User: The target is the Clp protease adaptor ClpS from a Lentimicrobiaceae bacterium: MGTKEKTSVTPEVVEKEADLKNLILYNDDYNTFDFIIDSLVEVCGHDHNQAENCAIIAHHKGKCHIKKGNMDVIRPIYVEMTNRQITVEIV

The starting nanobody, numbered sequentially like the target, is: QVQLVESGGGLVQAGGSLRLSCAASGRTDIIKAMGWFRQAPGKEREFVAAIKSSDGSTYYADSVKGRFTISRDNAKNTVYLQMNSLKPEDTAVYYCAALNNPRFTRSEYNYAYWGQGTQVTVSS

Advisor: Every structure and outcome here is computed, and nothing about binding is measured.

User: The first candidate is N110A+A112T, in CDR3. N110 hydrogen-bonds with and rests against the target's Y78 and I90, while A112's backbone bonds to the target's R75. What happens?

Advisor: The pair is a predicted gain and becomes the running best. A110 keeps the Y78 contacts but releases I90, and T112 trades the R75 bond for packing against the target's V79. That packing may help, though neither mutation is isolated.

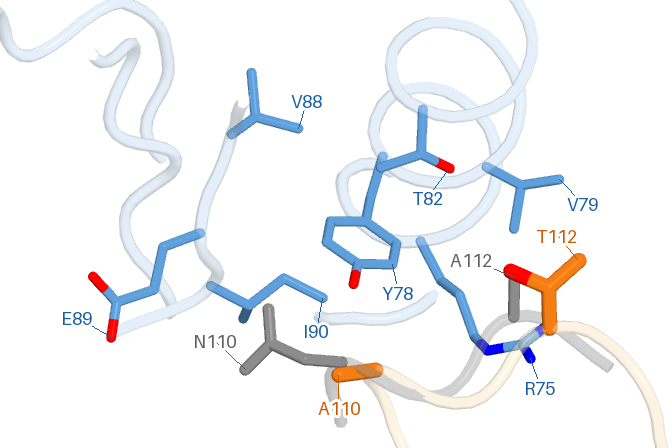
N110A+A112T near target Y78, V79 and I90, with old side chains gray, new ones orange and target residues blue. Throughout, dashed lines are the polar contacts of just the one model drawn; the text goes by what most predictions agree on, which may be fewer bonds.

User: What about N100L+A110Y? N100 hydrogen-bonds to the target's T82 and N83, and A110 lies against its Y78.

Advisor: Predicted binding is greatly reduced, with no reliable placement on the target. Leucine cannot make asparagine's side-chain bonds, and tyrosine may crowd position 110. Either could be responsible.

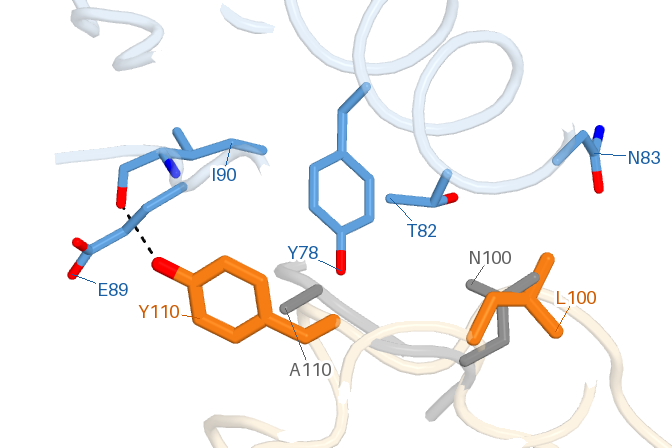
N100L+A110Y beside target Y78, T82 and N83.

User: Y113 hydrogen-bonds to the target's N83. How does Y113E fare?

Advisor: It is a large predicted loss, and the docking becomes uncertain. Glutamate is shorter and charged, so it probably cannot replace tyrosine's reach to N83.

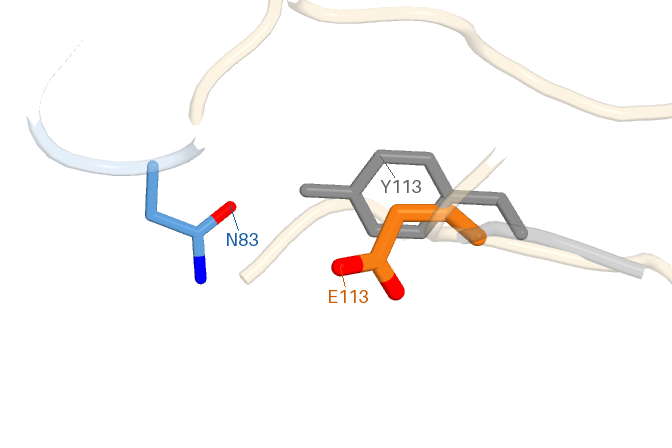
Y113E with target N83.

User: And T112G, where threonine leans on the target's V79?

Advisor: This is predicted to impair binding severely, leaving no dependable binding mode. Glycine offers V79 no side chain and may loosen the loop.

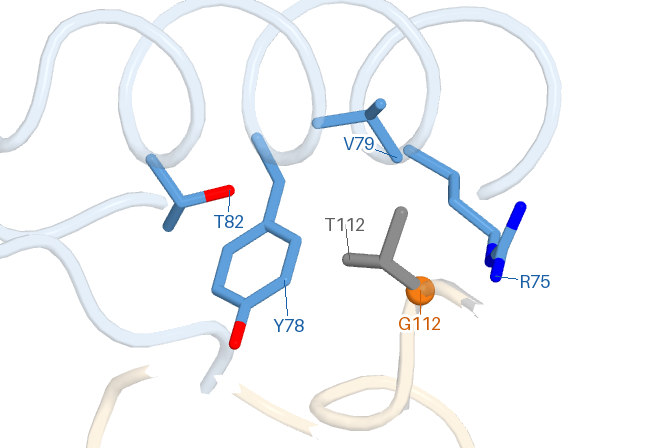
T112G, overlaid on the earlier design's pose, near target R75 and V79.

User: Next is N100Y+N101S. N100 bonds to the target's T82 and N83, while N101 touches T82 and bonds to the target's Y78 and V88 backbone.

Advisor: Predicted binding falls sharply, and the complex is unresolved. Tyrosine may be too bulky and serine too short to preserve those bonds, but their effects cannot be separated.

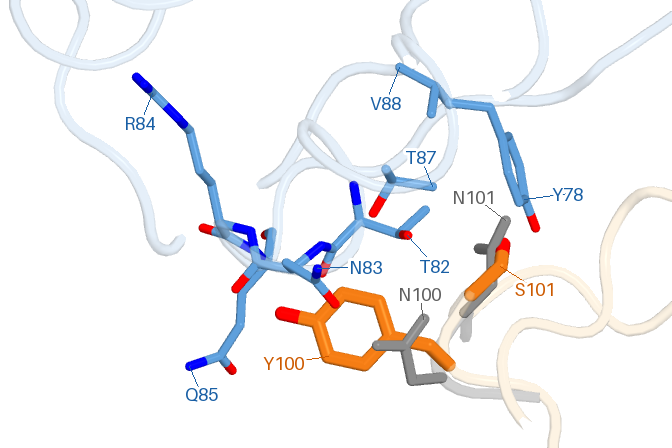
N100Y+N101S, overlaid on the earlier design's pose, among target Y78, T82, N83 and V88.

User: What does T112I do to the packing between T112 and the target's V79?

Advisor: The result is a large predicted loss, without a trustworthy pose. Although isoleucine suits a valine partner chemically, space beside this helix may be too tight.

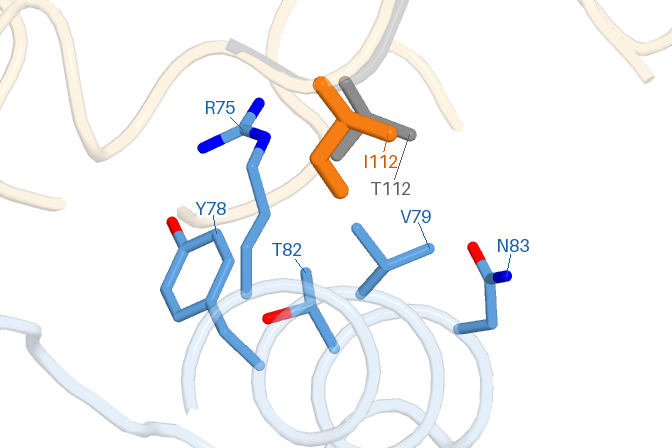
T112I near target R75, V79 and T82.

User: N101D changes the amide that bonds to the target's Y78 and V88 backbone. What is predicted?

Advisor: Binding is predicted to be much weaker, with no settled arrangement. Aspartate keeps the shape but cannot donate a side-chain hydrogen bond, which a backbone carbonyl on V88 would need. Its charge may also be unwelcome.

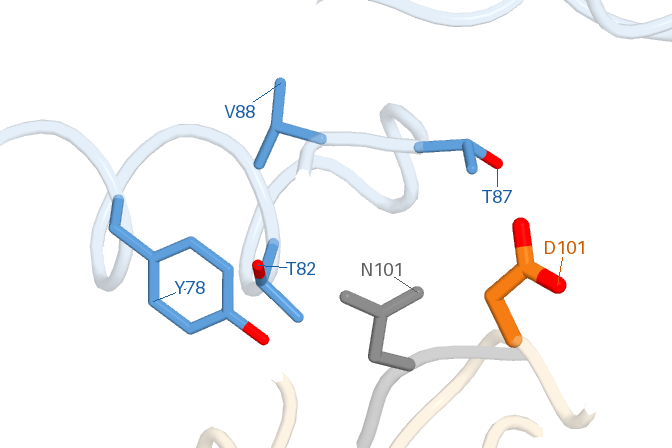
N101D beside target Y78 and V88.

User: Y111 contacts the target's R75 through its backbone. What about Y111F?

Advisor: Predicted binding is improved, so F111 joins the running best. The backbone bond to R75 persists. The hydroxyl appears dispensable, but the contacts do not explain why removing it helps.

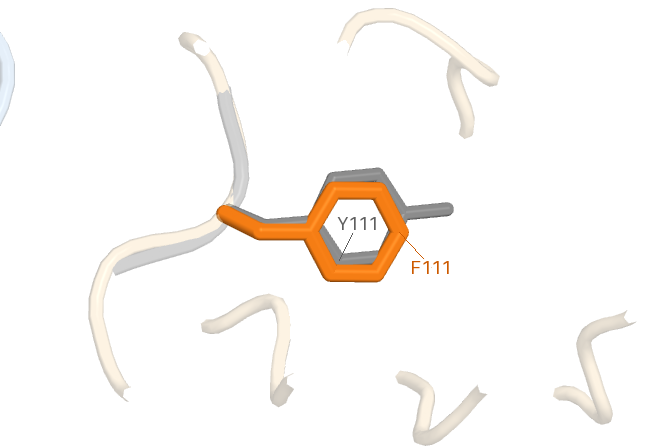
Y111F, with no target residue near enough to draw.

User: Y109 rests on the target's M71, and its backbone bonds to the target's R75. How does Y109K do?

Advisor: It brings a large predicted loss and no credible pose. Lysine gives up the ring against M71 and may put positive charge too near the target's K21 and R75.

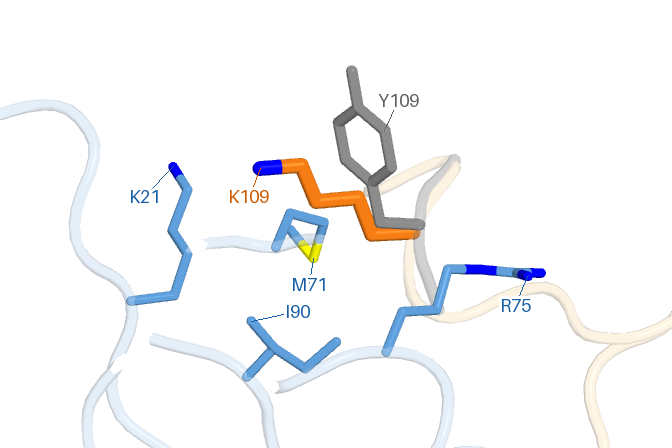
Y109K, overlaid on the earlier design's pose, near target K21, M71 and R75.

User: Consider N100V+T112A. N100 bonds to the target's T82 and N83, and T112 touches its V79.

Advisor: Together they are predicted to impair binding heavily, and the nanobody's position is unclear. The starting design accommodates A112, so losing N100's amide is the likelier cause, though it is not isolated.

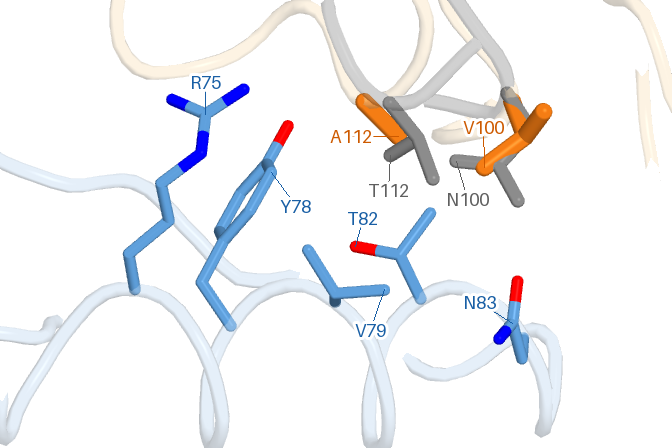
N100V+T112A near target V79, T82 and N83.

User: And N101V alone, replacing the partner of the target's Y78 and V88 backbone?

Advisor: Predicted binding drops steeply, with no convincing complex. Valine's side chain cannot hydrogen-bond, which suggests that this spot needs polar chemistry.

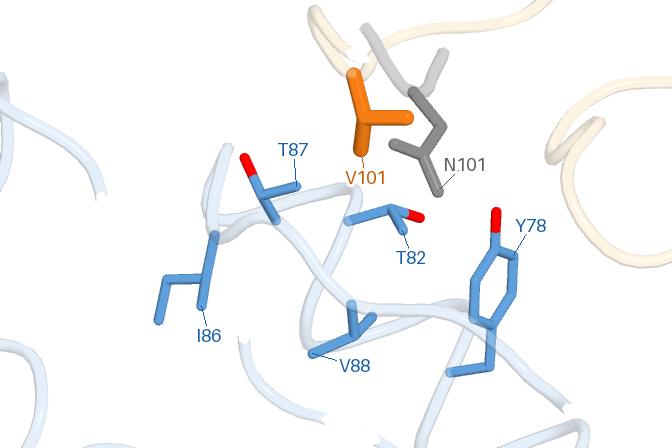
N101V among target Y78, T82 and V88.

User: What about A110Q+T112A? A110 touches the target's Y78 and bonds to it through the backbone, while T112 meets the target's V79.

Advisor: This candidate is predicted to improve binding, and both mutations carry forward. Q110 keeps the backbone bond to Y78, packs against the target's I90 and bonds to that residue's backbone. A112 still touches V79 and regains the backbone bond to the target's R75. Elsewhere, binder I30 and Y109 pick up target N83 and K21, respectively, while binder R103 loses a salt bridge to target E89. The added bonds plausibly outweigh that loss, but the credit belongs to the pair.

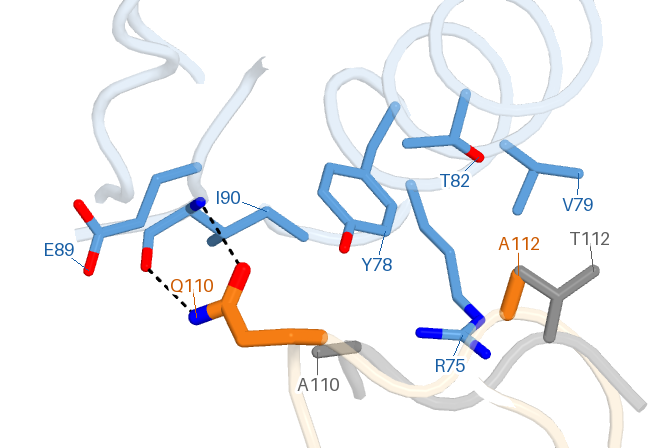
A110Q+T112A near target R75, Y78, V79 and I90.

User: In CDR1, K32 only grazes the target's Q85. What does K32N do?

Advisor: It gives a predicted gain and enters the running best. N32 hydrogen-bonds to Q85, as do the backbones of binder I30 and N100, and binder P102 settles against it. Binder Y109 lets go of target K21. The shorter, neutral amide probably lets both loops close around Q85.

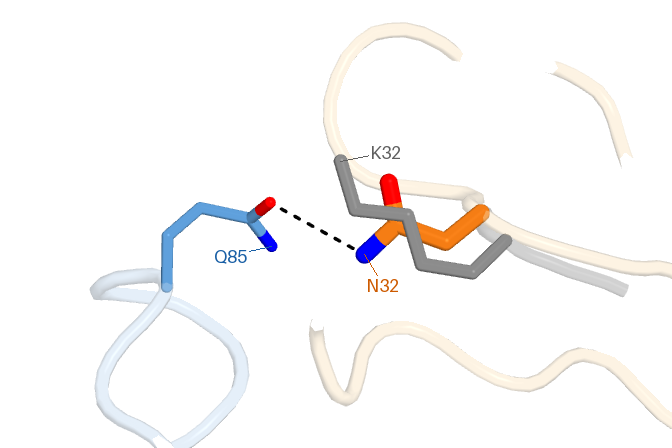
K32N with target Q85.

User: A112 touches the target's V79 and bonds through its backbone to the target's R75. How about A112F?

Advisor: Predicted binding is far poorer, and no pose is well supported. The ring probably overfills the space, as isoleucine seems to.

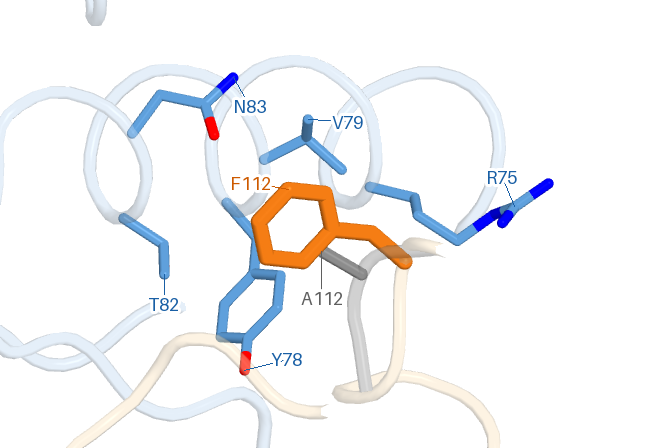
A112F near target R75, V79 and T82.

User: Q110 now lies against the target's E89 and bonds to its Y78 and I90 backbone. What happens with Q110W?

Advisor: A large predicted loss follows, with the docking in doubt. Tryptophan removes the amide that reaches I90 and is probably too bulky here.

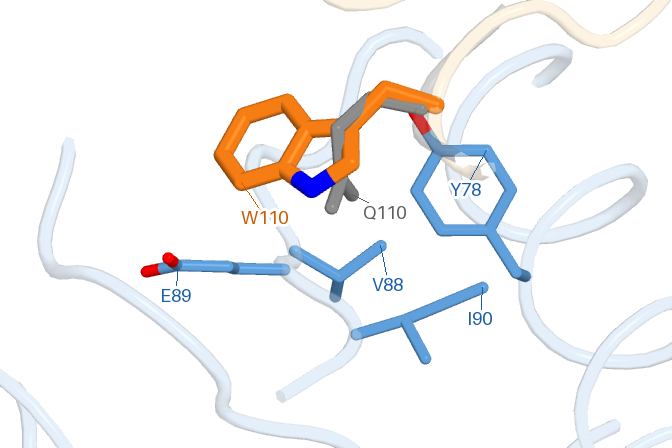
Q110W beside target Y78, E89 and I90.

User: And Q110I, replacing the same glutamine?

Advisor: This too is predicted to impair binding greatly, without a reliable pose. Alanine is tolerated here earlier, so the missing amide may be only part of the cause. Isoleucine's branched shape may fit badly.

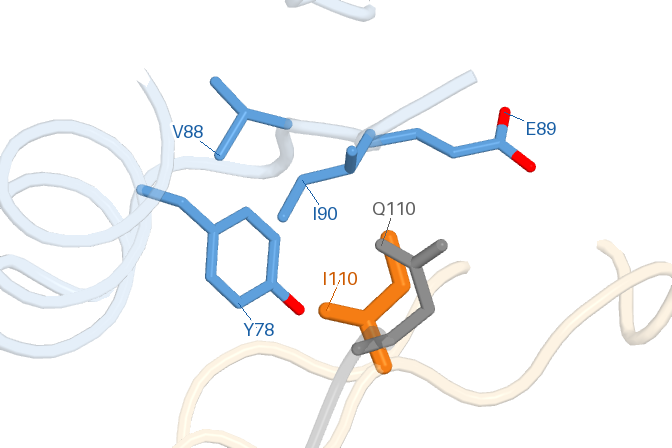
Q110I, overlaid on the earlier design's pose, near target Y78, E89 and I90.

User: What about N101H+Y109M? N101 touches the target's T82 and bonds to its Y78 and V88 backbone, while Y109 contacts the target's M71 and R75.

Advisor: Predicted binding is greatly reduced, although a pose does emerge. H101 keeps the V88 bond and engages the target's E89, but loses Y78 and T82. M109 retains M71 and R75 and adds the target's K21. Binder P102 gains target T87, yet binder I30, N32 and N100 all lose their bonds to target Q85. A shift of the loops may be the cause, and neither mutation can be blamed alone.

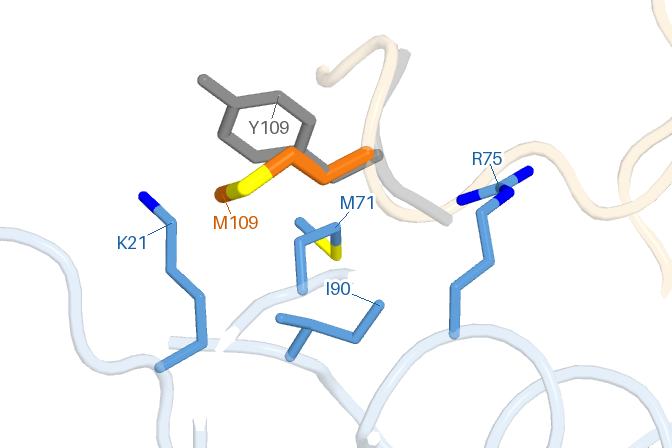
The Y109M mutation near target K21, M71 and R75.

User: Which design is best overall, and what does this target want?

Advisor: The best carries K32N+N110Q+Y111F, with position 112 back at alanine. It is a large predicted gain over the start, with a confidently modelled interface: QVQLVESGGGLVQAGGSLRLSCAASGRTDIINAMGWFRQAPGKEREFVAAIKSSDGSTYYADSVKGRFTISRDNAKNTVYLQMNSLKPEDTAVYYCAALNNPRFTRSEYQFAYWGQGTQVTVSS

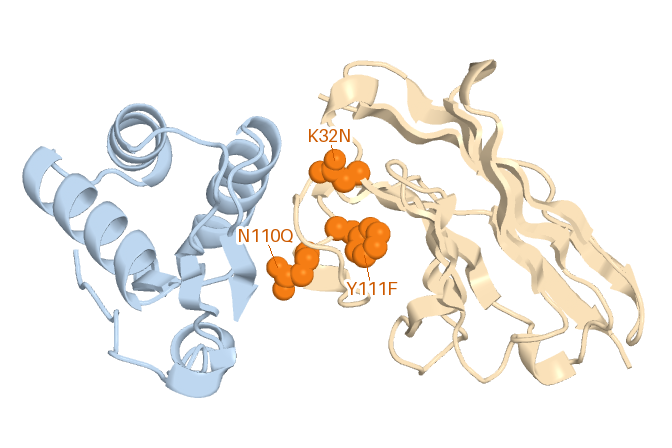
The final complex, with the target pale blue, the binder pale orange and side chains differing from the start as orange spheres.

The predictions favor a CDR3 that hydrogen-bonds along the target's R75 to N83 helix and neighboring strand, with CDR1 helping to hold Q85. Neutral amides carry much of this: binder N100 for target T82 and N83, N101 for Y78 and the V88 backbone, Q110 for the I90 backbone, and N32 for Q85.

The backbones of binder Y109, F111 and A112 hold the target's R75. Position 112 favors a small side chain against target V79, either alanine or threonine, and 111 favors phenylalanine over tyrosine. Binder Y109 covers target M71, and Y113 reaches target N83. Binder R103, never varied, rests on target Y26 and forms a salt bridge with E89 in the final model.

The predictions disfavor aspartate or valine at binder position 101, lysine at 109, glutamate at 113, large hydrophobic residues at 110 or 112, and glycine at 112. Every candidate replacing N100 also fares badly, though always alongside another mutation.